# Designing a minibinder for a molybdopterin synthase sulfur carrier subunit

The target is the molybdopterin synthase sulfur carrier subunit from Chloroflexota.

Target sequence: MGGIRVLDITVLYFAAYREQSGKTTEKFSLTEASILSDLIDTVLKSHPQIKCSKDRMVAAVNEEYQLHNYPLKNGDMVALIPPVSGGQINQE

Starting binder sequence: DDDDDEDERRLLNLFLNIMDAIVIALQYMITNLIKFLRKLEEDEDGDDEETKRIKKKIRIAIKLHQKIFKLIIKDYRYFARLIREENQ

The two are predicted to dock like this:
Amino acid sequence: MGGIRVLDITVLYFAAYREQSGKTTEKFSLTEASILSDLIDTVLKSHPQIKCSKDRMVAAVNEEYQLHNYPLKNGDMVALIPPVSGGQINQE
Amino acid sequence: DDDDDEDERRLLNLFLNIMDAIVIALQYMITNLIKFLRKLEEDEDGDDEETKRIKKKIRIAIKLHQKIFKLIIKDYRYFARLIREENQ
Repeated sequence: MGGIRVLDITVLYFAAYREQSGKTTEKFSLTEASILSDLIDTVLKSHPQIKCSKDRMVAAVNEEYQLHNYPLKNGDMVALIPPVSGGQINQE
Repeated sequence: DDDDDEDERRLLNLFLNIMDAIVIALQYMITNLIKFLRKLEEDEDGDDEETKRIKKKIRIAIKLHQKIFKLIIKDYRYFARLIREENQ
């Protein structure tokens, strides 16, 4: 086994996730070849107060919405954004 | 002084809350635009000119909303940093 290579990922917490984590930003180190799903697992383990099932968590990687199978790269920024809470945009 | 610091902290938190609302709305709109585009692309028949125009407009709208989203994320990082420094 060669030396351990890690991905340094920055997470941005918005709204309820900011309140529940107590943080606006946080850095995580993941193994090389990690996907967005792996980061979400790590976040939810680190912050059990975040009230969101993994399947429903929405994330943007480098400001673009991505599916949970998205492969992460070193230096990626992942924004965790809660869904619209308590209502819909009014439709007339 | 201390009063000024509390007022600044309150203002920064207000900006963060406003940015939260904007980002959540943008994500909702981008997601629905993508879903709609995906439904139009499921039609295996060739597109007529009207459908091609609609798809093109949707792609442009997605790009515009993503650009706004990027700007708001940058602002969020800036203001979040300021709040950490004020809470030191």

All structures and effects here come from comparing computed models of the complex, and none is measured.

## Around target E63 and V84

Is predicted binding stronger or weaker with K70N in the binder's second helix? Weaker. K70 lies against target E63, whereas the asparagine variant cannot be placed on the target with confidence. A long, positive side chain plausibly suits this acidic spot better than a short, neutral one. The starting design remains the template, the best design so far and the basis for the next variant.

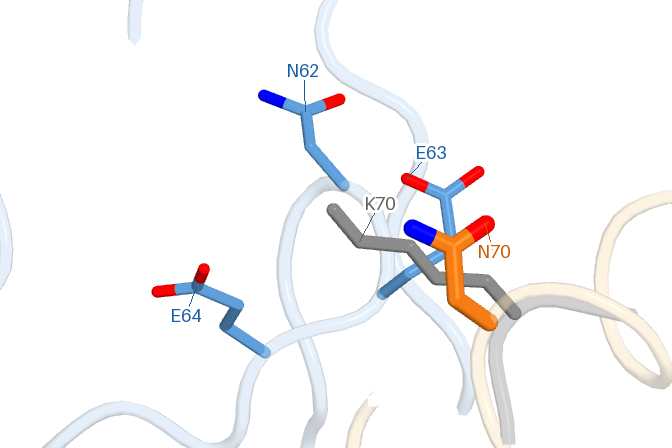
K70N near target N62, E63 and E64, with the old side chain gray, the new one orange and target residues blue. Here and below, any dashes link polar atoms that lie close in one sampled model; some don't hold up in repeat predictions, and the text doesn't count them.

Is the binder predicted to bind better with I24L/R84D? Yes, better. In helix 1, leucine takes over isoleucine's contact with target V84, and binder Q27 now reaches that valine too. In helix 2, D84 hydrogen-bonds to target T25, as arginine did. Leucine may fit the hydrophobic surface more comfortably, but neither substitution is tested alone. Both enter the template.

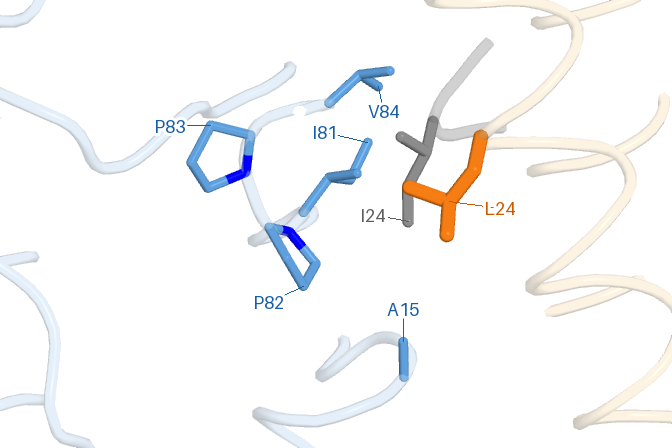
I24L beside target A15 and the stretch from I81 to V84.

Would you call L24N a gain, a loss or neutral for predicted binding? A loss. Asparagine still touches target V84, but binder Q27 no longer does. A polar amide is probably a poorer partner for valine than leucine is, so L24 stays.

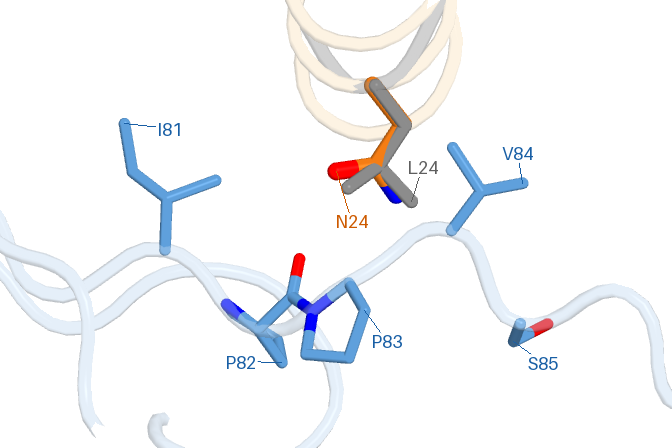
L24N beside target residues I81 to S85.

Which word fits the modelled binding of Y28K, stronger or weaker? Weaker. Lysine in this helix 1 position keeps tyrosine's contact with target V84, while binder K70 loses touch with target E64. The aromatic ring may cover the valine better in this template, which keeps Y28.

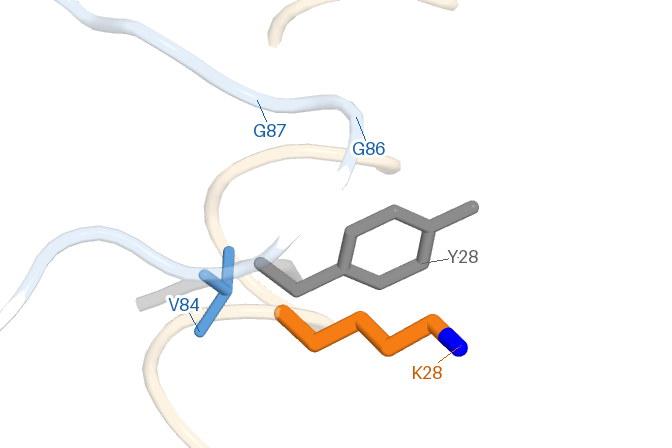
Y28K near target V84, G86 and G87.

## The target's strands and the loop at Y65

Does Q66K improve predicted binding? Yes, it does. Neither glutamine nor lysine at this helix 2 position touches the target steadily. Elsewhere, binder Q27 gains packing against target V58 and a hydrogen bond to target Y65. The benefit may be indirect, as no contact of the lysine explains it. K66 is carried forward.

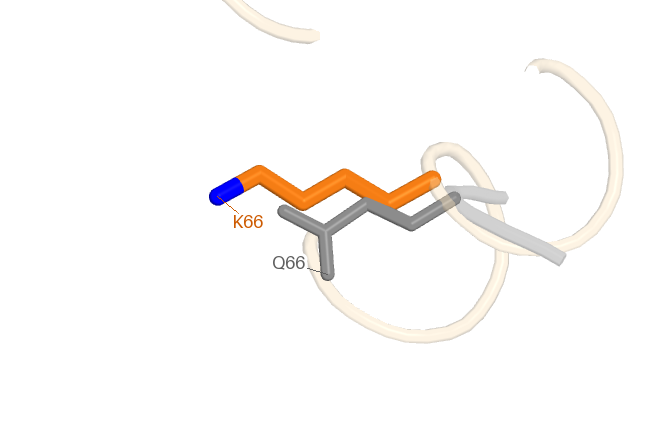
Q66K, with no target residue close enough to be drawn.

Is V23A/I34Q, in helix 1, a predicted gain, a loss or neutral? A large loss. V23 rests on target F14 and I81, but alanine reaches only F14. Binder Q27 also loses target V58 and its hydrogen bond to the target P82 backbone, and binder F69 loses target A60. Position 34 makes no steady contact either way, so a gap in the hydrophobic packing at 23 is the likelier cause, though unproven. Neither substitution is kept.

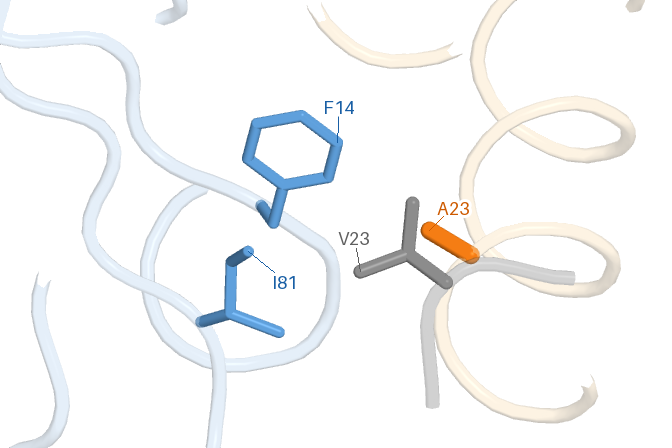
V23A beside target F14 and I81.

Should we expect stronger or weaker binding from I73V/K74E in helix 2? Weaker. Valine keeps isoleucine's contacts with target F14 and E63. Position 74 also stays against E63, but now puts a negative charge beside another, and binder Q27 loses its hydrogen bond to target Y65. Repulsion is a reasonable explanation, although the smaller valine could contribute. The template is unchanged.

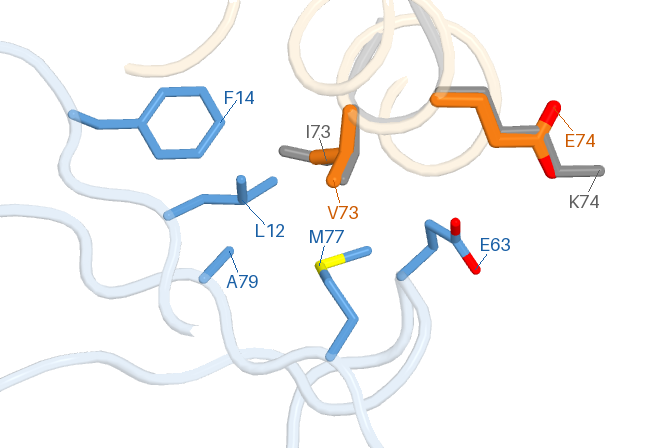
I73V/K74E with target L12, F14, E63, M77 and A79.

Does the modelled binder hold the target better with Q27L? No, far worse. From helix 1, Q27 packs against target V58, Y65 and V84, and hydrogen-bonds to Y65 and the P82 backbone. Leucine touches only target I81. Although the surroundings are largely hydrophobic, they seem to need an amide that can pair with the polar groups among them. Q27 stays.

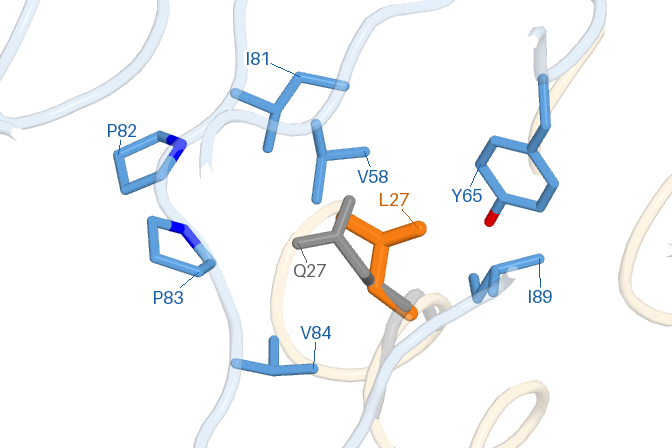
Q27L among target V58, Y65, I81 to V84 and I89.

Does D2P/I34Q/F69M count as a gain, a loss or neutral in the prediction? A loss. Binder positions 2 and 34 have no steady target contact before or after. In helix 2, F69 spans target A60, E63, Y65 and I81, and methionine retains only Y65. Losing the broad ring probably matters most, though it is not tested separately. None of these substitutions is adopted.

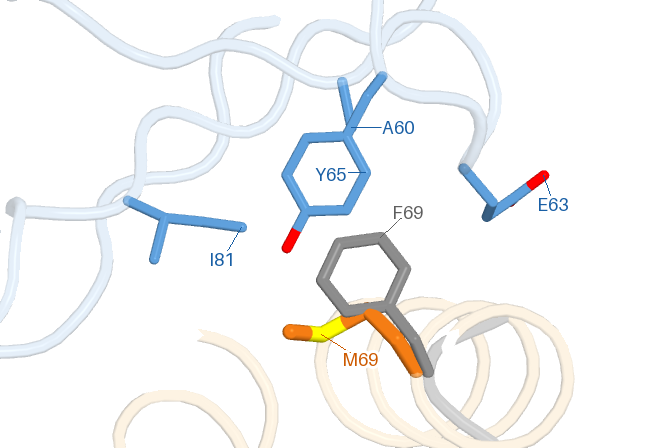
F69M with target A60, E63, Y65 and I81.

## Along helix 1

Is the T31V/E86V variant's predicted binding stronger or weaker? Stronger. Binder T31 touches target V84, whereas valine packs against target I89 in the C-terminal loop. Exchanging a hydroxyl for a methyl group should suit that greasy partner. Position 86, in helix 2, makes no steady contact in either form, but its share cannot be separated. Both substitutions join the template.

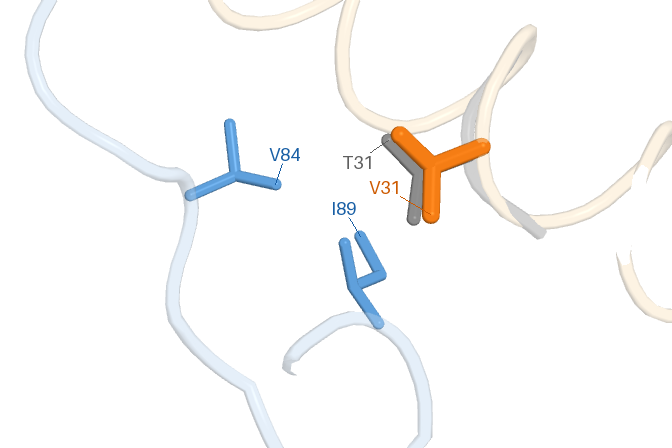
T31V near target V84 and I89.

Is the binder expected to bind better with Y28K on this template? No, about the same. Tyrosine now only grazes target V84, as does lysine, and binder I34 picks up a contact with target I89. Unlike before, the ring seems to have little packing to give up, so a substitution's cost can depend on its background. The template keeps Y28.

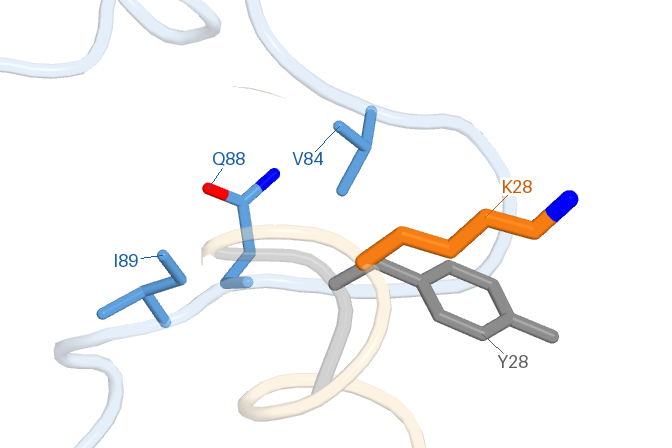
Y28K near target V84, Q88 and I89.

How would you classify D20Y/K74E/R77Q for predicted binding: gain, loss or neutral? A large loss. In the template, binder D20 forms a salt bridge with target R18, packs against target A15 and hydrogen-bonds to its backbone. In helix 2, K74 touches target E63, and R77 lies across target L12 and M77. The variant has no reliable modelled placement, so its contacts cannot be read. Losing the salt bridge, placing an acid near E63 and shortening residue 77 could each hurt. All are discarded.

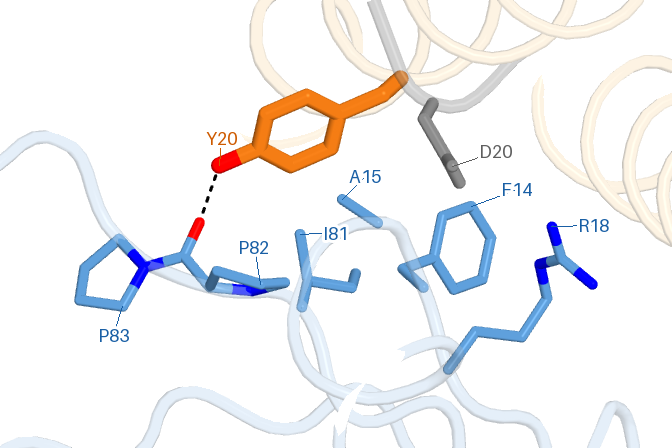
D20Y with target F14, A15, R18 and I81 to P83.

Does D20Y/L24T make modelled binding stronger or weaker? Much weaker. Tyrosine packs against target F14, A15, I81 and P82 and hydrogen-bonds to the P82 and P83 backbone, while threonine keeps leucine's contact with target V84. But the salt bridge is gone and the binder shifts. Binder Y76 and D84 find new hydrogen bonds, yet L16 and N17 lose target R18, and V23 loses target F14. The bulky ring may displace the helix, and the more polar T24 may add to the cost. The template stands.

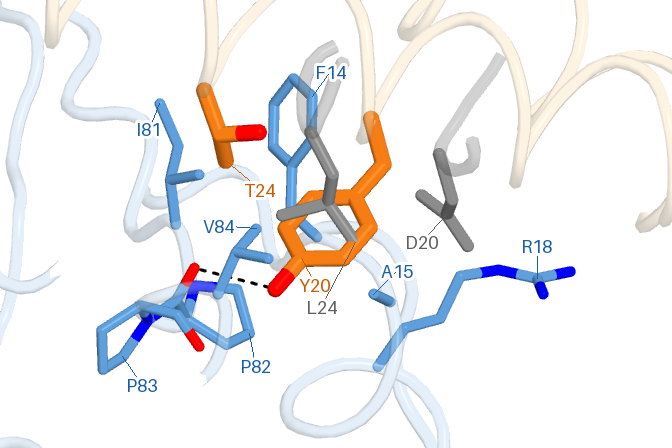
D20Y/L24T with target F14, A15, R18 and I81 to V84.

## Target Y65 and the C-terminal loop

Does the prediction show better binding with Y28R/F69H? No, worse. Arginine at 28, like tyrosine, only brushes target V84. Histidine at 69 keeps target Y65 but gives up A60, E63 and I81. Binder I73 and Y76 gain contacts with target I81 and Y13 respectively, while V31 loses target I89 and Y76 loses target T24. A smaller, more polar ring probably fills this site less well, although the arginine may also matter. Neither is retained.

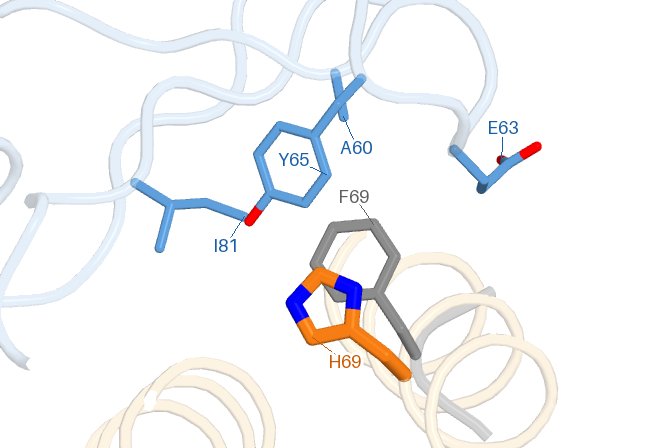
F69H with target A60, E63, Y65 and I81.

Gain, loss or neutral: what is predicted for M19L/I34Q/H65N? A gain. Binder I34 has no steady contact, but glutamine packs against target N90 and hydrogen-bonds to its backbone. Binder K66 bonds to that backbone too, while Y76 loses target T24. Binder positions 19 and 65 make no steady contact before or after. Securing the target's loop may explain the gain, but I34Q is never tested alone and makes no such contact in the earlier variants that carry it. All three substitutions enter the template.

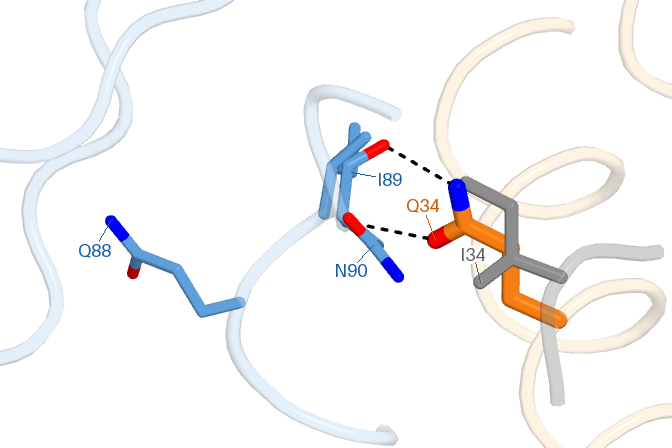
I34Q beside target Q88, I89 and N90.

Would you pick stronger or weaker for the expected binding of Y28K/F69M? Weaker. Lysine trades tyrosine's packing on target V84 for a hydrogen bond to target S85. Methionine again holds only target Y65, losing A60 and I81. Binder Y76 gains target Y13, but Q27 loses target V58 and Q34 stops packing on target N90. The recurring loss of contacts at 69 suggests that phenylalanine fits best, though Y28K may share the cost. The template is kept.

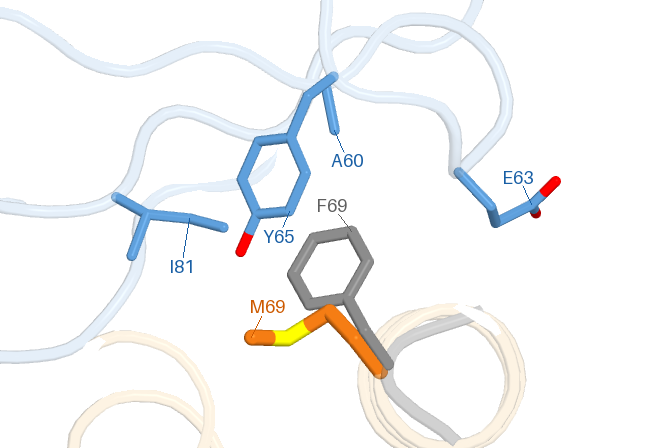
F69M beside target A60, E63, Y65 and I81.

Is binding predicted to improve with Q27L/F69M/K74R? No, it is far worse. Leucine here packs against target V58, Y65, V84 and I89, but cannot make glutamine's hydrogen bond to the P82 backbone. Methionine keeps only target Y65, and arginine at 74 hardly reaches target E63, which lysine packs against. Binder Y76 gains target Y13, while K66 loses its bond to the target Q91 backbone. Together with Q27L alone, this suggests that hydrophobic contact does not replace the amide, though the other substitutions may contribute. None is carried forward.

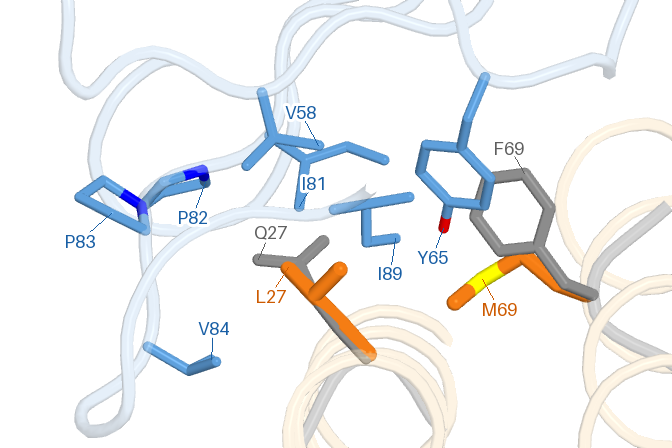
Q27L/F69M among target V58, Y65, I81 to V84 and I89.

## What the target wants

The best design carries M19L/I24L/T31V/I34Q/H65N/Q66K/R84D/E86V. It has a confidently modelled interface and is predicted to bind far better than the starting design.

Final binder sequence: DDDDDEDERRLLNLFLNILDAIVLALQYMIVNLQKFLRKLEEDEDGDDEETKRIKKKIRIAIKLNKKIFKLIIKDYRYFARLIDEVNQ

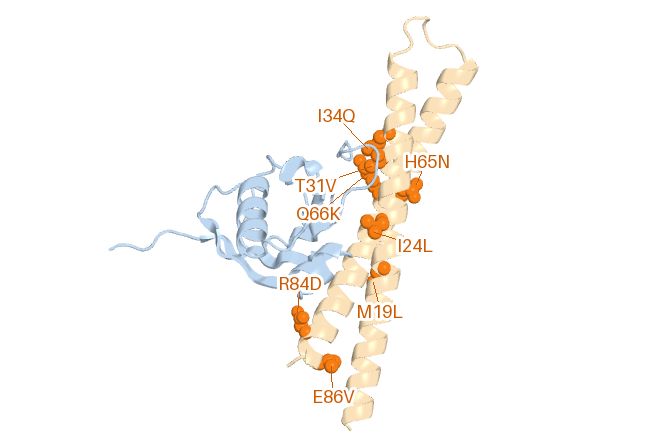
The whole final complex, with the target pale blue, the binder pale orange and side chains that differ from the start shown as orange spheres.

The predictions favor full-sized hydrophobic side chains over the target's strands: binder V23 on target F14 and I81, I73 on F14, and F69 on A60, Y65 and I81. Along the target's C-terminal loop, they favor binder L24 against V84 and V31 against I89. Binder position 28 seems to need its ring mainly when it packs against V84.

They also favor precisely placed polar groups. Binder Q27, whose amide bonds to the target P82 backbone, has the clearest support. Binder D20 pairs with target R18, helped by N17 and Y76, which are never varied. Lysines at binder positions 70 and 74 face target E63, and binder Q34 and K66 reach the target backbone around N90. Much of this evidence comes from combined substitutions, so individual contributions remain uncertain.

The models argue against leucine at binder position 27 and asparagine at 24 or 70. With less certainty, they discourage a bulky ring at 20, alanine at 23, methionine or histidine at 69, and an acid at 74 beside target E63.